Q: What surface does this nanobody cover on its target, the bifunctional chorismate mutase/prephenate dehydratase (pheA) of Buchnera aphidicola subsp. Baizongia pistaciae?

A: A patch of helices, loops and strands that mixes hydrophobic, polar and charged side chains. All structures and binding effects here are model predictions, with nothing measured.

Q: The target sequence is: MTLKNALLAFRNAINILDKNLINLLAKRKQLSLNIAHTKVKNNYPVRDIEREQMLLKNLTILGEKHFLNKKYIESLFSIILEDSVLTQKKWIKKYNLNKYKLEKISFLGSFGSYSHLAAQKYAKKHSKILTDKIYKNFSDVITSVEQQQSTYAILPIENQSSGLIIEVYKLLQKTPLFIIGNIYIHANHCLLAKKYTPILKIQKIYSHIQPFKQCSKFISLFPNWKLSNTTSTSEAIQHVAKENDNTIAALGNESYGELNKLEVIAKNISNKRNNITQFIILAQKKTYITNKKTHLKTIILISKKNENCEKIIRNILHKNKITLLKLKYYVTSKVLLEKIFFIEIENIYCIKHILKQFTIEIKCIKILGCF

The starting nanobody is: QVQLVESGGGVVQPGRSLRLSCAASGFTFDDMSMGWYRQAPGKQRELVASIRSYGDFTLYAFSVKGRFTISRDNSKNTMYLQMNSLKPEDTAVYYCARGYSWNDEYWFDVWGQGTQVTVSS

A model of the two together, with the target as the first chain:
Amino acid sequence: MTLKNALLAFRNAINILDKNLINLLAKRKQLSLNIAHTKVKNNYPVRDIEREQMLLKNLTILGEKHFLNKKYIESLFSIILEDSVLTQKKWIKKYNLNKYKLEKISFLGSFGSYSHLAAQKYAKKHSKILTDKIYKNFSDVITSVEQQQSTYAILPIENQSSGLIIEVYKLLQKTPLFIIGNIYIHANHCLLAKKYTPILKIQKIYSHIQPFKQCSKFISLFPNWKLSNTTSTSEAIQHVAKENDNTIAALGNESYGELNKLEVIAKNISNKRNNITQFIILAQKKTYITNKKTHLKTIILISKKNENCEKIIRNILHKNKITLLKLKYYVTSKVLLEKIFFIEIENIYCIKHILKQFTIEIKCIKILGCF
Amino acid sequence: QVQLVESGGGVVQPGRSLRLSCAASGFTFDDMSMGWYRQAPGKQRELVASIRSYGDFTLYAFSVKGRFTISRDNSKNTMYLQMNSLKPEDTAVYYCARGYSWNDEYWFDVWGQGTQVTVSS
């Protein structure tokens, strides 16, 4: 009993430690990707034998300080270093192939906007380097890819606080482009100021009225602060960055603050959880085919008049044991009770059969993409 | 051609009311978010109020909440701003704008020429 309990406790402790080791290895691998990016910009070689030998020497000294065998540490970190070199080589190979194509991603927004952040997240997730193309409306964003001026478009389709973005849904009905991915962006309000600005010296805060409402508990801790409305959080951040004044700050997103060389004075200051925006990535059919990997989702558009279409959809999926990942709709006509549904389902081997059933039972169906 | 034309501005005494109108043409009005902005001399342009494409979400600046009401009539392609209990600090050029809004971001791409509102004794 006591010996068995002690053994179980030690095994549980080891499991916790092993999770931490894996997390550290993953973080180290991500830094290796950042190093590869720097090496490409400065035309440095991937393998630096002198640096690797010095690192191994220092790690064995550190290991011996903690009573770890020198040979053991050398073997362990030799494996880790070779993985790092391989990771960097793979990344640089992809970078060079993409560099000569000059692939572009189009969006509505500005540098530092959530659409820009979503484009960056997509590029990073897929190990791509993309040139940003900014447009003033969603139609031009989609047209830029239809006309092959850009490879990708990224557009928001839903925001948790403001709901569906109807014009994007309407454009998806018309475009021949395919959805090849999703990106989710969390809005996260930060207090931003010039470097070395003490929070106690701040007297005036700039932002749009919504962040002031959403951060009201945090702001109440500083009753002497004067609040100044701006037309957007981007404008507030630009104003603070432009002024040579260490008594002012802005509320806005961290990414736009960083682009304007502001420092995060306080983070996670919203009263409630941050708002989430879903973005989709659109591309031409040929790009969709060449990016073909194990697809986990199918996105379907269904247009139907005043019928129990949601129930029919759910019944077809249930009959075939298909997981409904997401179902959203908007009403195109209140008088005619017309609805357009956007459906995400789990992609499985019998997808052709399911699509045929949808076509038979629901006439107006369009496949928007698999990814 | 996309156009926004403001009307209804003028000179009024403090405590009085004005109603601004914005007539829209050249695009599908129902699909767009609309907003009223104002700019006083020597100050930044600021959002006064906005209304989403189906009228189901409105926002107001703190300085006008409870006094101003934004509305839209999609059948007439017109947006309105009812301004009650006007104060001297409401003196500005008021601009109509159309665009998109989500996640506390506003992307307005078309602007009117503006209409002057002056509140003075």

Numbering runs sequentially along each chain, with no antibody scheme. What is each trial compared with?

A: The reference, meaning the best design so far.

Q: The binder's Trp102, in CDR3, rests against target Leu108, Phe138, Pro156 and Ile165. Is binding lost with p.Trp102Ile?

A: Predicted binding declines, so tryptophan stays. The variant has no reliable pose, but isoleucine is probably too small to span that hydrophobic cluster.

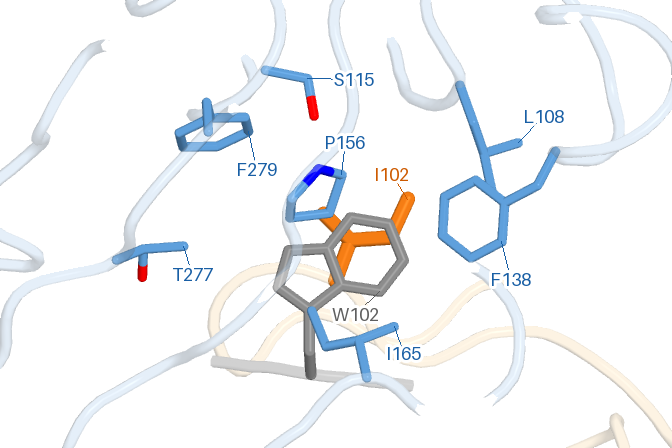
The p.Trp102Ile site, with the old side chain gray, the new one orange and target residues blue, including Leu108, Phe138, Pro156 and Ile165. Here and below, any dashes link polar atoms that lie close in one sampled model; the description keeps to bonds found in a majority of the models.

Q: Nearby, binder Tyr100 touches target Leu108, Asn137, Phe138 and Glu167. Keep or toss p.Tyr100Ser?

A: Toss; modelled binding worsens greatly. No dependable pose emerges, though serine plausibly lacks the reach to cover Leu108 and Phe138.

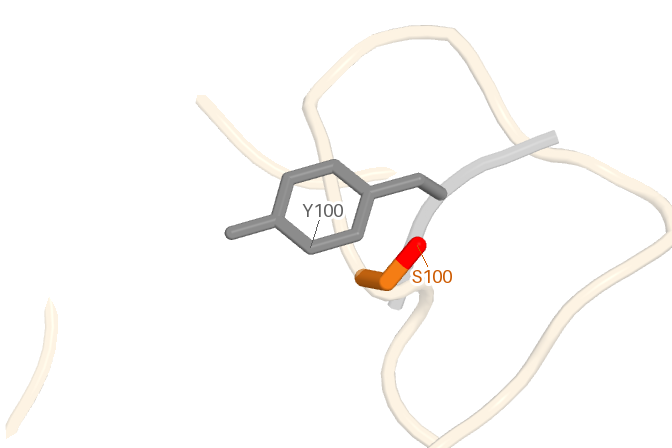
The p.Tyr100Ser site, with the old binder overlaid on the new pose and no target residue near enough to draw.

Q: Asn103 in CDR3 lies against target Asn159. Does p.Asn103Ser do anything to binding at all?

A: Not really; it is predicted to be neutral, and the reference stands. Serine only grazes target Asn159, Ser161, Ser162 and Asn275. Salt bridges form elsewhere with target Lys170 and Lys174, perhaps offsetting lost packing on His208, Gln210 and Thr231.

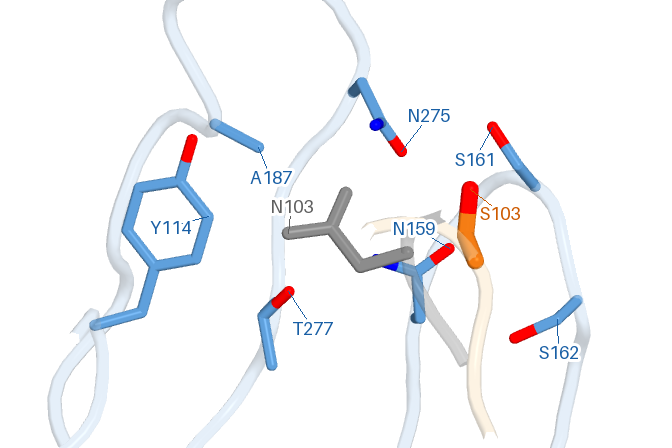
The p.Asn103Ser change beside target Asn159, Ser161, Ser162 and Asn275.

Q: Could p.Asn103Gly, replacing that same asparagine, cost the binder some grip?

A: No, the computed grip tightens, and this becomes the reference. The glycine backbone hydrogen-bonds to target Ser162, while binder Asp30, Ser33 and Arg52 gain hydrogen bonds to target Lys170, Glu167 and Leu164, respectively. Since serine brings no gain, glycine's backbone freedom may be what lets the loop settle.

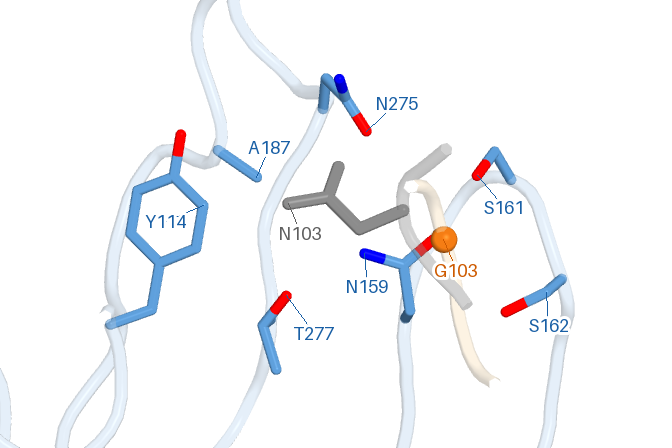
The p.Asn103Gly change beside target Asn159, Ser161 and Ser162.

Q: Ser33 in CDR1 now hydrogen-bonds to target Glu167. Does p.Ser33Lys leave binding intact?

A: No, it severely impairs predicted binding, so serine stays. Without a trustworthy pose the cause is unclear, but an opposite charge near Glu167 is apparently not enough.

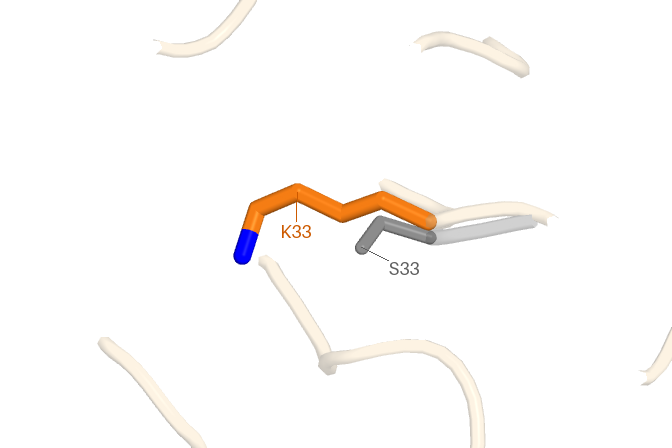
The p.Ser33Lys site, with the old binder overlaid on the new pose and no target residue within drawing range.

Q: Tyr54 in CDR2 leans on target Ile166 and Lys170, hydrogen-bonding to the lysine. Does p.Tyr54Gln enhance binding?

A: No, modelled binding is about the same, and the reference holds. Glutamine retains Ile166 but gives up Lys170. New contacts between binder Ser53 and target Glu167 may compensate.

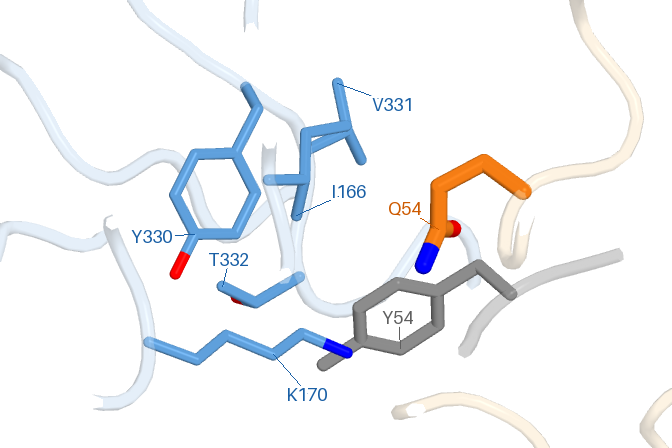
The p.Tyr54Gln change near target Ile166, Lys170 and Thr332.

Q: Is binding lost when that tyrosine is replaced through p.Tyr54Ile?

A: No, it is predicted to be preserved, leaving the reference unchanged. Isoleucine also keeps target Ile166 without Lys170, and binder Ser53 again engages target Glu167. The aromatic ring seems dispensable.

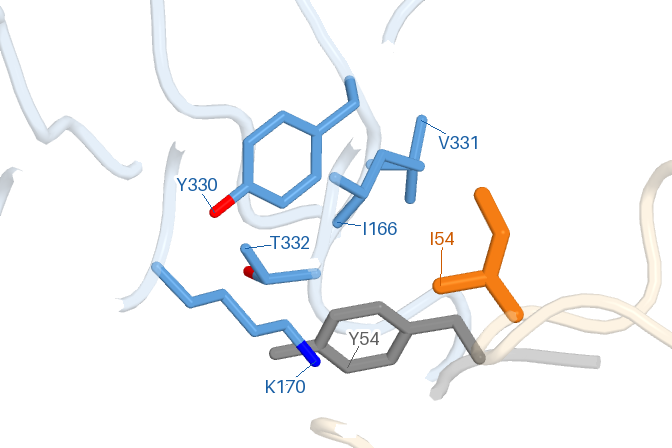
The p.Tyr54Ile change near target Ile166, Lys170 and Val331.

Q: And p.Tyr54Glu at the same spot: keep or toss?

A: Keep; computed binding improves, making this the reference. Glutamate still touches target Ile166, forms a salt bridge with Lys170 and hydrogen-bonds to Ser333. Binder Asp30 gains a bridge to target Lys334, while binder Asp31 loses its bridge to Lys170. Because similarly sized glutamine makes no difference, negative charge is the likely advantage.

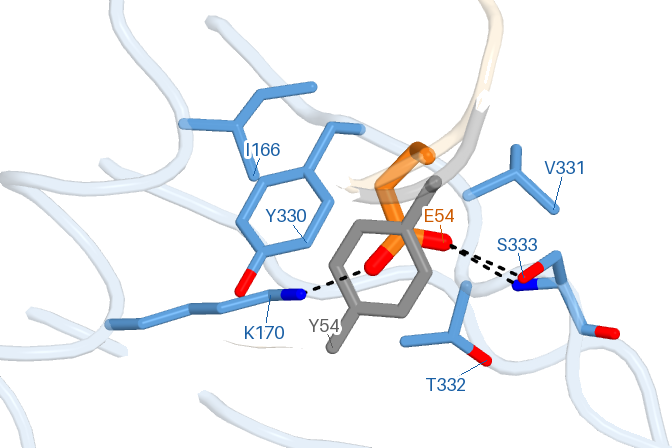
The p.Tyr54Glu change near target Ile166, Lys170 and Ser333.

Q: In CDR2, Arg52 hydrogen-bonds to the target backbone at Ser162 and Leu164, and Ser53 to target Glu167. Does p.Arg52Tyr/p.Ser53Asn do anything to binding?

A: Yes, it greatly weakens predicted binding and is dropped. The binder sits differently, with its Tyr52 against target Gln210 and Lys213 and its Asn53 bonded to Gln210. Losing the original hydrogen bonds may explain this, though neither change can be blamed alone.

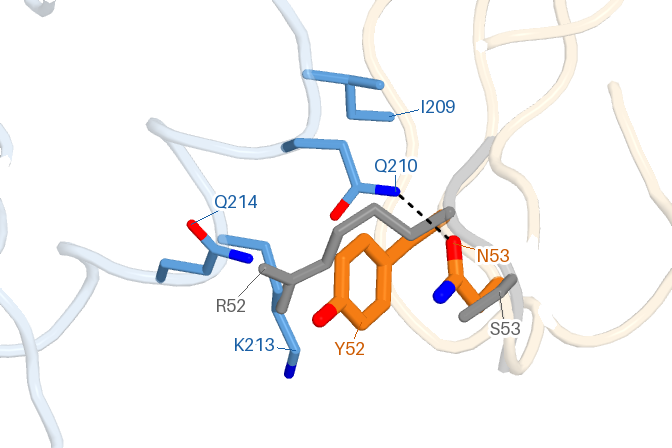
The p.Arg52Tyr/p.Ser53Asn changes near target Gln210 and Lys213, with the old binder overlaid on the new pose.

Q: Leu59 in CDR2 touches target Gln210, and binder Trp102 occupies its hydrophobic cluster. Could p.Leu59Gln/p.Trp102Phe cost some grip?

A: Yes, the modelled grip loosens, so neither is kept. Glutamine only brushes target His208, Ile209 and Gln210. Phenylalanine retains target Phe138, Pro156 and Ile165 but misses Leu108. A smaller ring may fill the site less well, although the two changes are not separated here.

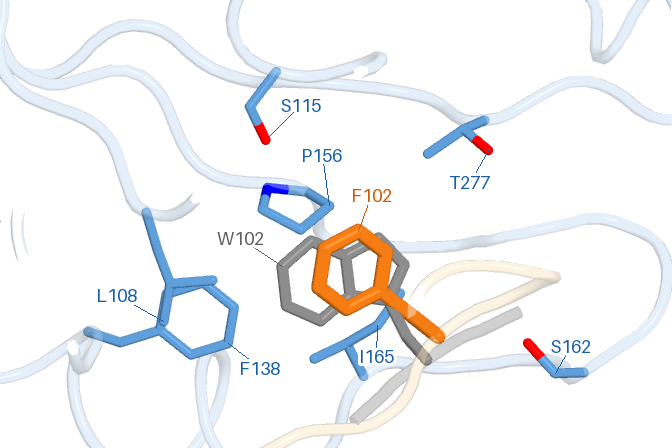
The p.Trp102Phe change among target Leu108, Phe138, Pro156 and Ile165.

Q: Met32 in CDR1 scarcely reaches target Glu167, and binder Leu59 still meets target Gln210. Does p.Met32Tyr/p.Leu59Asp leave binding intact?

A: Yes, and predicted binding improves, so both enter the reference. The tyrosine hydrogen-bonds to target Asn137, and the aspartate lightly contacts target Ile209, Gln210 and Lys213. Binder Arg52 also gains a salt bridge to target Glu167. The new bonds could help, as could an acid near Lys213, but the credit belongs to the pair.

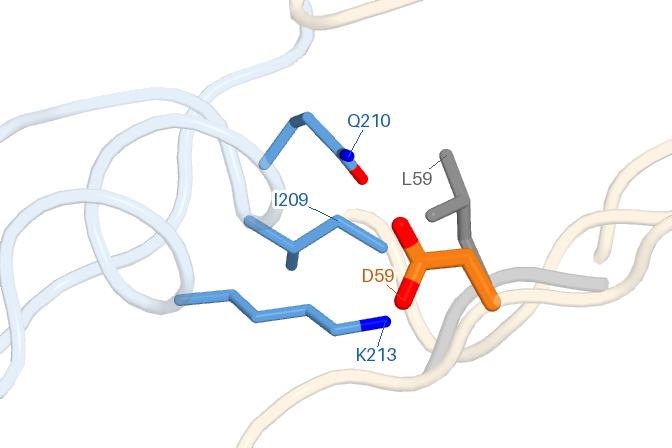
The p.Leu59Asp change near target Ile209, Gln210 and Lys213, with the old binder overlaid on the new pose.

Q: Trp107 in CDR3 lies across target Leu108, Gly109, Ser110 and Ser113. Does p.Trp107Ser enhance binding?

A: No, it reduces computed binding, and tryptophan stays. Serine keeps Leu108 and hydrogen-bonds to the backbone of target Lys136, which probably cannot replace a broad ring covering the loop.

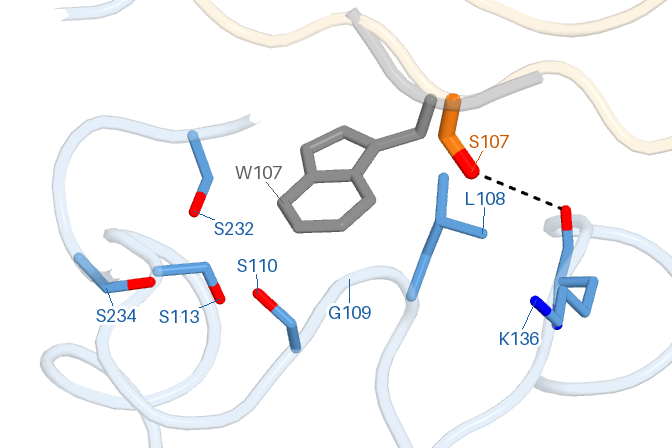
The p.Trp107Ser change beside target Leu108, Gly109, Ser110, Ser113 and Lys136.

Q: Glu105 in CDR3 rests on target Tyr114. Is binding lost with p.Glu105Phe?

A: Yes, predicted binding falls sharply, so glutamate remains. Phenylalanine contacts target Leu108 instead, and CDR2 loses contacts with target Ile166 and Glu167. The ring may favor a different position, disturbing the wider interface.

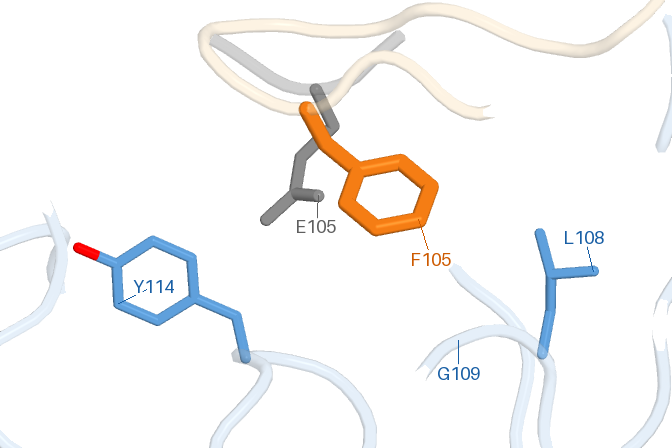
The p.Glu105Phe change near target Leu108, Gly109 and Tyr114.

Q: Binder Ser33 hydrogen-bonds to target Glu167. Binder Tyr100 touches that residue and target Leu108, and bonds to Asn137 and the Phe138 backbone. Keep or toss p.Ser33Arg/p.Tyr100Glu?

A: Either; expected binding is about equal, so the reference stands. The arginine forms a salt bridge with Glu167 as binder Arg52 loses its own. The new glutamate preserves packing on Leu108 and Phe138 and the backbone bond, suggesting that reach matters more than a ring. The changes may also compensate for each other.

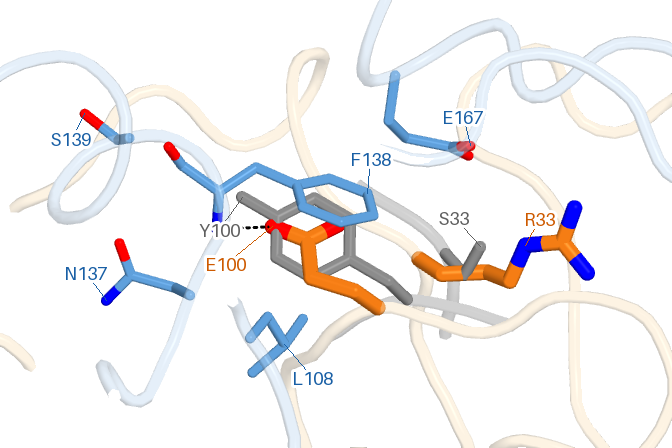
The p.Ser33Arg/p.Tyr100Glu changes near target Leu108, Asn137, Phe138 and Glu167.

Q: Which design ranks best overall?

A: The one carrying p.Met32Tyr/p.Tyr54Glu/p.Leu59Asp/p.Asn103Gly, predicted to bind far better than the start, with a confidently modelled interface. Its sequence is: QVQLVESGGGVVQPGRSLRLSCAASGFTFDDYSMGWYRQAPGKQRELVASIRSEGDFTDYAFSVKGRFTISRDNSKNTMYLQMNSLKPEDTAVYYCARGYSWGDEYWFDVWGQGTQVTVSS

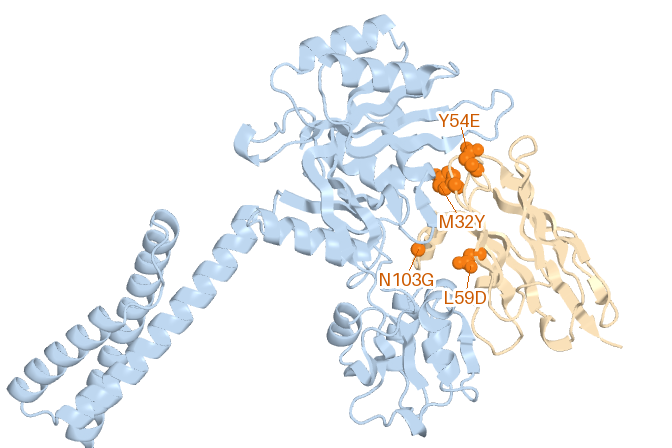
The whole final complex, with the target pale blue, the binder pale orange and side chains that differ from the start as orange spheres.

Q: What does this target want from a binder?

A: In CDR3, the predictions favor tryptophan at 102 for the target's hydrophobic cluster and at 107 for the loop after target Leu108. They also favor a side chain at 100 long enough to reach target Phe138, glycine at 103, and glutamate at 105 against target Tyr114.

In the other loops, they favor an acid at 54 facing target Lys170, and binder Ser33, Arg52 and Ser53 bonding around target Glu167. Tyrosine at 32 and aspartate at 59 are supported as a pair.

They argue against shrinking either tryptophan, serine at 100, phenylalanine at 105, lysine alone at 33, and tyrosine at 52 combined with asparagine at 53.